Minibinder variants against a peptidylprolyl isomerase

The target is a peptidylprolyl isomerase from Alphaproteobacteria: MTRLLASLAALLALAGCGGPEPAIAPVNEAEPVNAAGVAEPVPERARVRLETTAGAIVVELDGARAPVTTANFLRYAEEGRFDGTSFYRAAPTQGARERGFVQGGIRRSYRRMLPPIAHEPTDETGLRHEAGTISMARSAPGMAMGEFFITTARMESMDARGGEPGYAAFGRVVEGMDTVRAILAMPTDPQAGSGAMRGQLLAEPVTIVTARRVADD

Starting binder: SEENLTPEQKKYLKKVKKLLKKLEKLIKEGKVKSEEVRQIIRDIYALAYKSSKELLDQLEEVFDQLEEQQ

In silico complex, binder last:
């Protein structure tokens, strides 16, 4: 505890002063992220199968419209970064239990996360948050890392409009929507979570055993 | 606040400082396992990535210790 607090104090001093070696790398949204082992351009369409303890979910990613987000998700799958992670949050709409979203991915272990990606808003991509849309969780635009959600209904408030940045939709569920809806209905722990997530953490998270790119049908 | 930083980079570093102070307070309150600490770790990491490699490198040591306690 004491060493940890001393380390935080040192970090506060560094963050409050211009360091002796400022190394500032701008985020380059013009270059798709090529993970180690990805030798091809971003595919216009790609499918990823999520094998979960509640069943399989297949998402089709729209690399033509959301190339940065699609390339990033494929890299997570190809590098096995989602393996053993979970769907850990179910957020049904008040008064409409079948409407809402489920959230998953890398909840901890920041070292498993790739750097944040440029935000691809729906008013630029032409995608929308519909039933079955996969989208990136984030605290702010340009800060999405390793966490994603799947909506079970039209969610207009998640689309970019009127200067609101929304969330970066990048694909849709093509198989296993019944699994997604089952996860949304699972019990949550009313004692867990804070803020908007209060009472929305699954009592028993659904493990994502693997996430692998698969062939189109 | 320096001329060698862009306005965006200064904004990111200011946010990192604010979040580090909040993180320190939560740790002193014994809340190292809270969801709020988990989210703050991710936010600081993302902002530091956009602003300062030196800060990012030093954050990794601290964040490893925090995650071991979660």

All structures and effects on binding described here are computed, not measured.

1. If built, would a design with K50->E and L55->F outbind the starting binder? Result: Probably not; it is predicted to fall short. In helix 2, K50 touches target V27 and P116 and hydrogen-bonds to the target G142 backbone, whereas E50 has no lasting contact. In helix 3, F55 lies more fully against target L11, L14 and A15. Losing the lysine's contacts may outweigh that gain, but the effects are not separated.

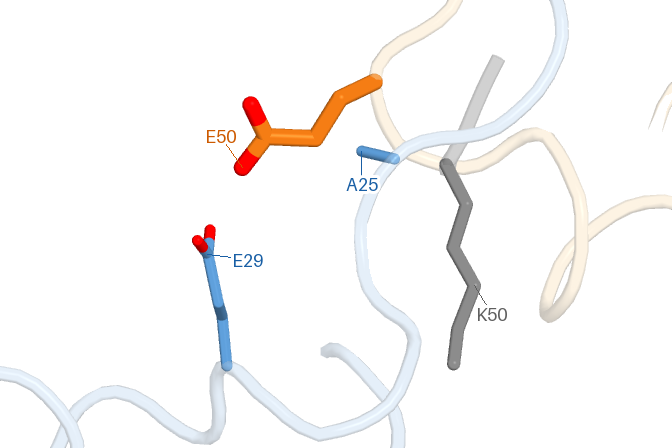
K50->E near target A25 and E29, with the old binder laid onto the new pose (old side chain gray, new orange, target blue). Here and below, any dashes link polar atoms that lie close in one sampled model; a bond that most other predictions lack is treated as absent in the text.

2. Does Q58->M impair binding? Result: No; predicted binding is about the same. In helix 3, methionine rests against target L11 and L14, which glutamine only grazes. The added nonpolar contact brings no evident benefit, and the starting binder remains the current lead.

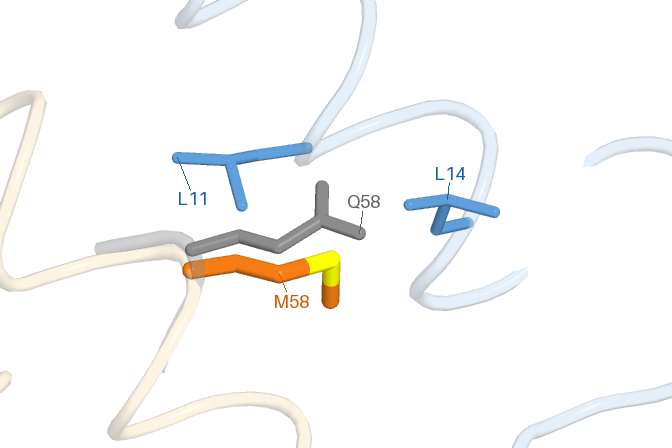
Q58->M beside target L11 and L14.

3. Is L66->F with E67->G a favourable change? Result: No, it is predicted to be unfavourable. Either side chain at binder position 66 touches target L4. Glycine gives up E67's packing and hydrogen bonds with target S109 and Y110, making only a backbone hydrogen bond to target R108. It may also loosen helix 3.

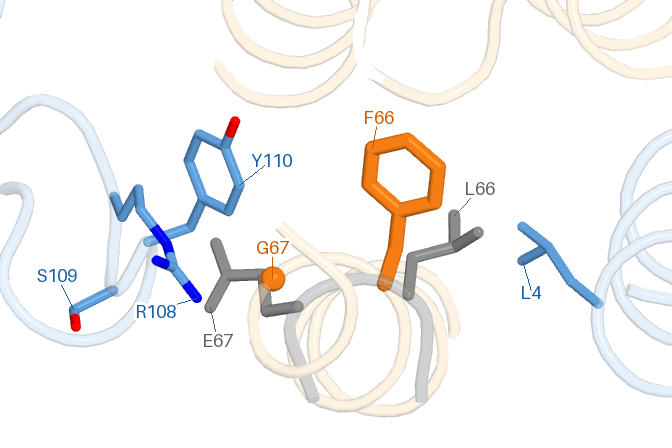
L66->F and E67->G with target L4, R108, S109 and Y110.

4. Does Q69->N reduce the binder's hold? Result: No, the modelled hold is essentially unaffected. Q69, at the end of helix 3, only brushes target M1 and L4, so the shorter asparagine probably has little to lose.

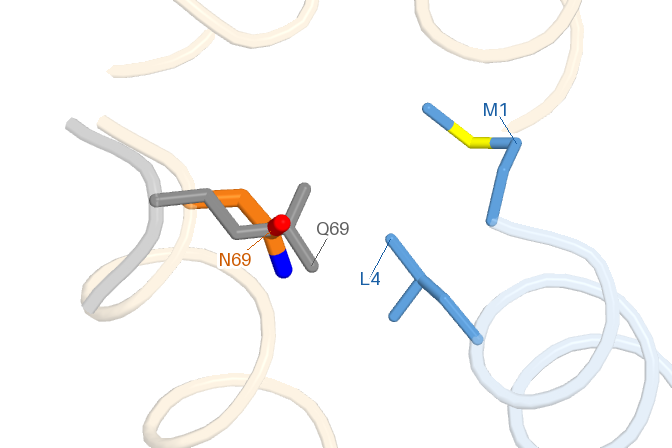
Q69->N near target M1 and L4.

5. Is Y45->K deleterious to binding? Result: No; it is predicted to be advantageous, and this design becomes the current lead. In helix 2, tyrosine leans on target Y110 and M145. Lysine packs against target M113 and M145 and hydrogen-bonds to the backbone of target Y110 and M113. Its flexible chain and amine seem to suit these carbonyls, although binder E60 and D64 lose some polar contacts as the pose shifts.

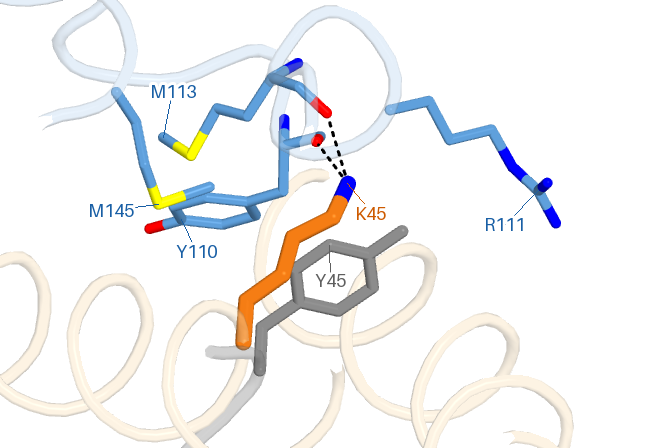
Y45->K among target Y110, R111, M113 and M145.

6. Would a design with K17->E and F63->D beat the current lead? Result: Probably not; it is predicted to fall far short. In helix 1, E17 loses lysine's salt bridge to target E21 and hydrogen bond to the target A15 backbone. In helix 3, D63 adds a hydrogen bond to the target Y110 backbone but swaps an aromatic ring for a charge. Either substitution could be responsible.

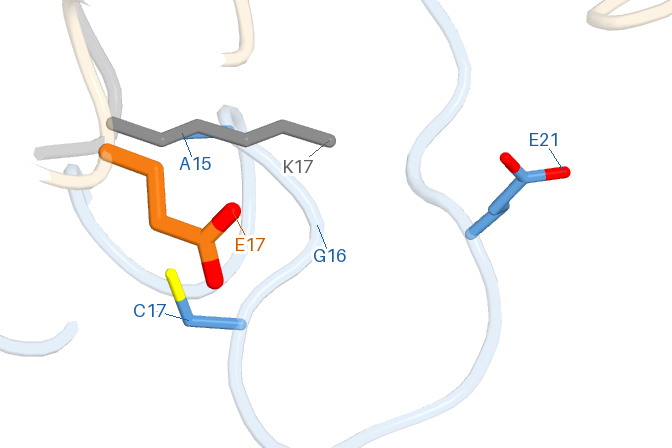
K17->E with target A15, G16, C17 and E21.

7. Do K17->Y and R42->E impair binding? Result: Yes, predicted binding is severely impaired. Y17 trades lysine's polar contacts for packing along target L12, A15 and G16. In helix 2, E42 loses arginine's salt bridge to target E147 and hydrogen bond to the target R107 backbone. The pose shifts, plausibly because of this charge reversal.

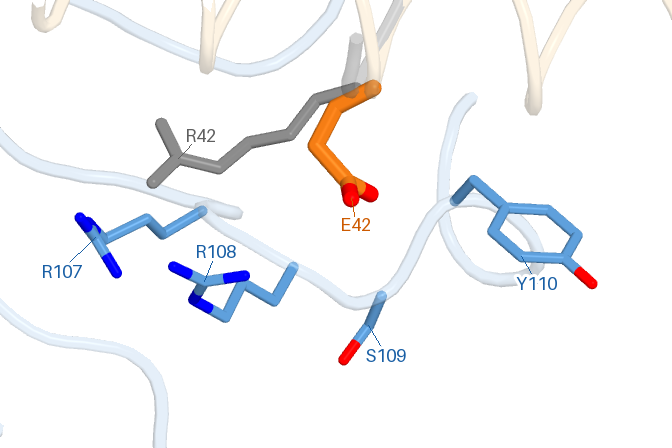
R42->E near target R107 to Y110, with the old binder laid onto the new pose.

8. Is Y49->A with Q70->M favourable for binding? Result: No, it is predicted to be highly unfavourable. In helix 2, Y49 covers target L114, P115, P116 and M145, while the binder's terminal Q70 hydrogen-bonds to target R108 and Y110. The variant cannot be placed reliably, so its contacts are unknown; losing the broad ring is one plausible cause.

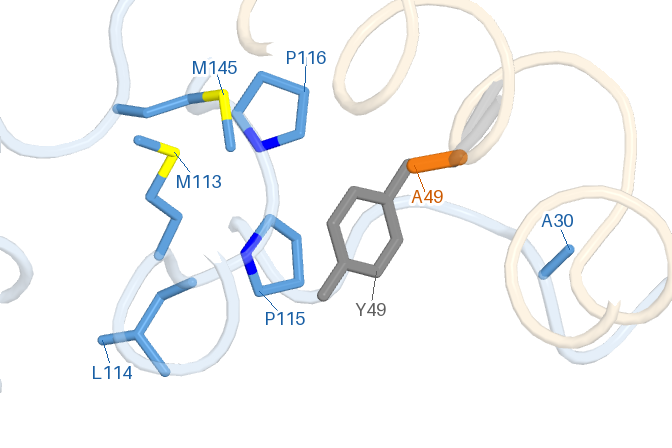
Y49->A near target L114, P115, P116 and M145, with the variant laid onto the earlier pose.

9. Do Q65->A and Q70->N reduce the binder's hold? Result: Yes, the modelled hold is greatly reduced. In helix 3, A65 still touches target L4 but loses glutamine's hydrogen bonds to that residue's backbone and to target S7. N70 loses the hydrogen bonds to target R108 and Y110. Both losses may contribute.

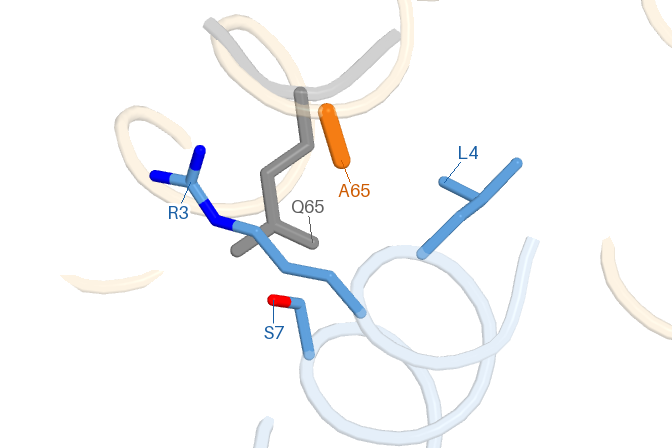
Q65->A beside target R3, L4 and S7.

10. Are K45->F and Q70->N deleterious together? Result: Yes, they are predicted to be strongly deleterious. F45 lies against target Y110 but cannot supply lysine's hydrogen bonds to the target backbone, and N70 has no stable contact. This fits a preference for lysine at position 45, although Q70->N, shared with the previous design, could contribute to both setbacks.

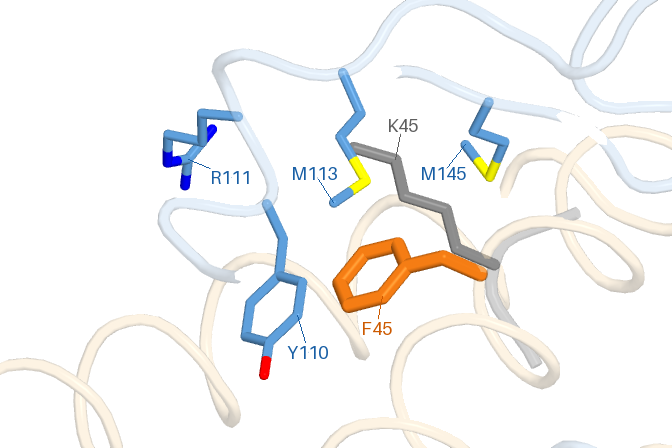
K45->F among target Y110, R111, M113 and M145.

11. If built, would a design with L13->I and E67->I outbind the current lead? Result: Probably not; it is expected to fall far short. In helix 1, I13 makes fuller contact with target I24. In helix 3, I67 touches target Y110, as glutamate does. Binder N4 and K17 lose some packing, but the contacts do not clearly explain so large a drop.

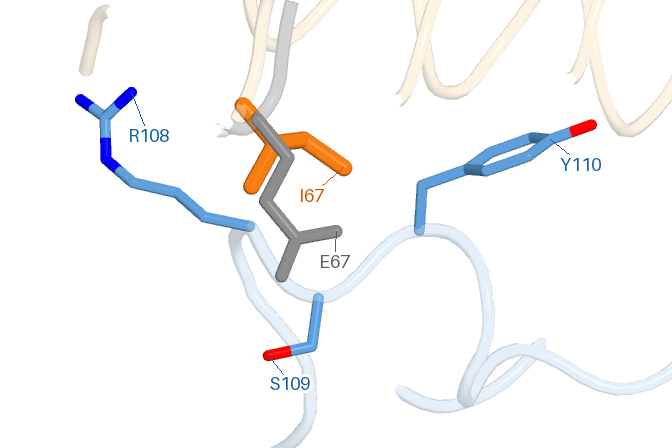
E67->I beside target R108, S109 and Y110.

12. Do R38->I and S51->V impair binding? Result: No, they improve predicted binding, and both helix 2 substitutions join the current lead. R38 holds a positive charge close to target R107 and R108; isoleucine keeps the packing without that charge. Neither side chain at binder position 51 makes lasting target contact. Relief of repulsion is the likelier explanation, though neither substitution is tested alone.

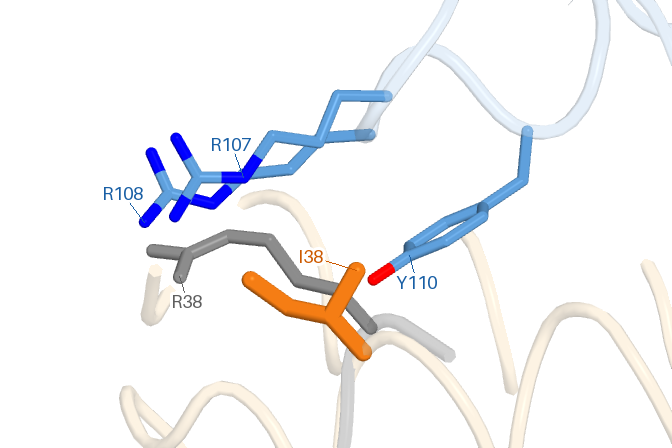
R38->I with target R107, R108 and Y110.

13. Is E35->M with L59->T a favourable change? Result: No, it is predicted to be very unfavourable. In helix 2, M35 adds packing against target G193 and M197 but gives up the salt bridge to target R107. In helix 3, T59 offers target L11 a smaller, more polar partner. Either cost could outweigh the new contacts.

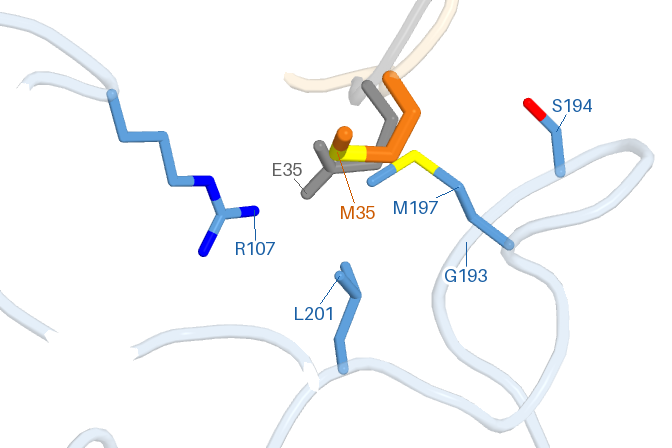
E35->M among target R107, G193, M197 and L201.

14. Do V62->H and D64->Q loosen the binder's hold? Result: Yes, the computed hold is much weaker. In helix 3, H62 exchanges valine's contact with target L8 for one with target L11 and a hydrogen bond to target S7. Q64 hydrogen-bonds to target R111, but the salt bridges from binder D64 and E60 both disappear. Lost charge pairing and a polar ring among leucines may each hurt.

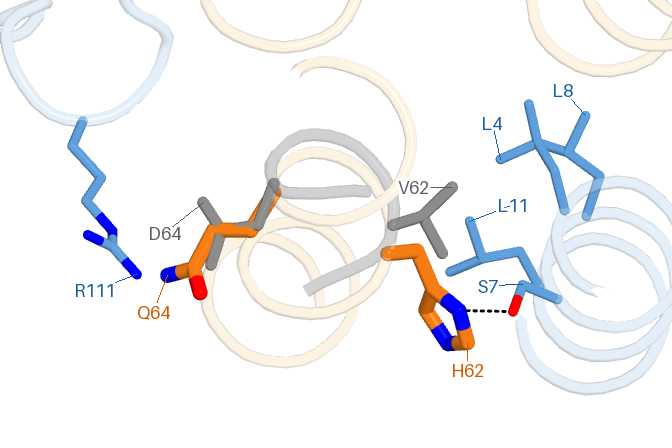
V62->H and D64->Q with target S7, L8, L11 and R111.

15. Are A46->S and L56->F deleterious? Result: Yes, the pair is predicted to be highly deleterious. In helix 2, A46 nestles among target P116, M143 and M145, a nonpolar site that may disfavour a hydroxyl. In helix 3, L56 only skims target V27. No dependable pose emerges for the variant, so the cause remains uncertain.

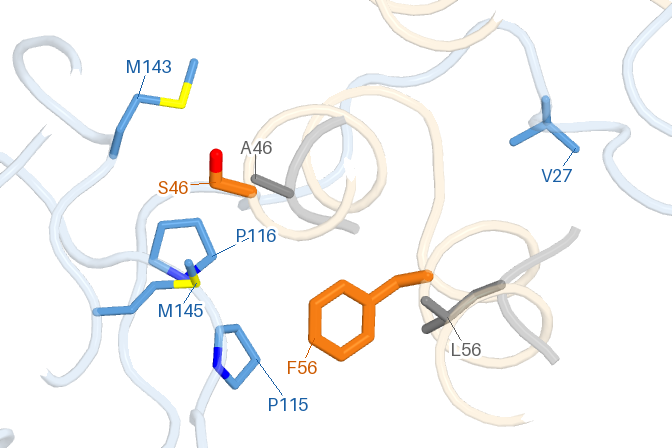
A46->S and L56->F near target V27, P116, M143 and M145, with overlaid old and new side chains.

16. Would a design with I41->A and K50->S beat the current lead? Result: Most likely, yes; predicted binding improves, and both helix 2 substitutions are kept. A41 retains contact with target Y110, and S50 gives up only a faint touch on target G142. As the pose shifts, binder L23 and V32 meet target L8 and M1, respectively. Smaller side chains may let the binder settle better, but neither can be credited alone.

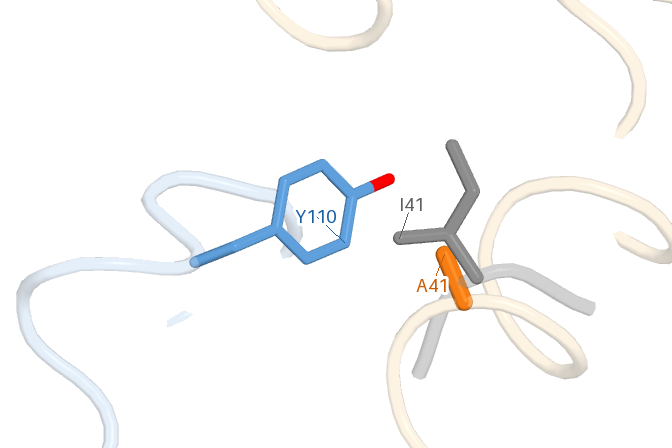
I41->A beside target Y110.

The best design overall carries R38->I, I41->A, Y45->K, K50->S and S51->V, and is predicted to bind far better than the starting binder: SEENLTPEQKKYLKKVKKLLKKLEKLIKEGKVKSEEVIQIARDIKALAYSVSKELLDQLEEVFDQLEEQQ

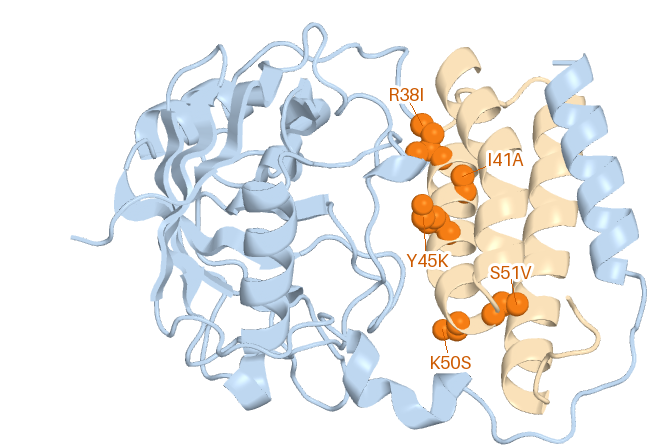
The final complex, with the target pale blue, the binder pale orange and side chains that differ from the start as orange spheres.

What does this target want from a binder? In helix 2, the predictions favour lysine at position 45 to hydrogen-bond to the target Y110 backbone, the only gain traced to a single substitution. The other preferences are inferred from paired substitutions and modelled contacts. Binder E35 and R42 supply opposite charges for target R107 and E147, while uncharged I38 lies against target R107 and R108. Small, nonpolar A46 and aromatic Y49 cover the target's proline and methionine patch, and small side chains suffice at binder positions 41 and 50.

Along the target's leucine-rich first helix, the predictions favour nonpolar partners such as binder L20, L23, I27, L59, V62 and L66. Binder E60 and D64 provide acids for target R111, F63 and E67 flank target Y110, and Q65 and Q70 add hydrogen bonds. The predictions argue against reversing the charges of binder K17 or R42, making nonpolar contact residues polar, or trading salt bridges and hydrogen bonds for extra hydrophobic bulk.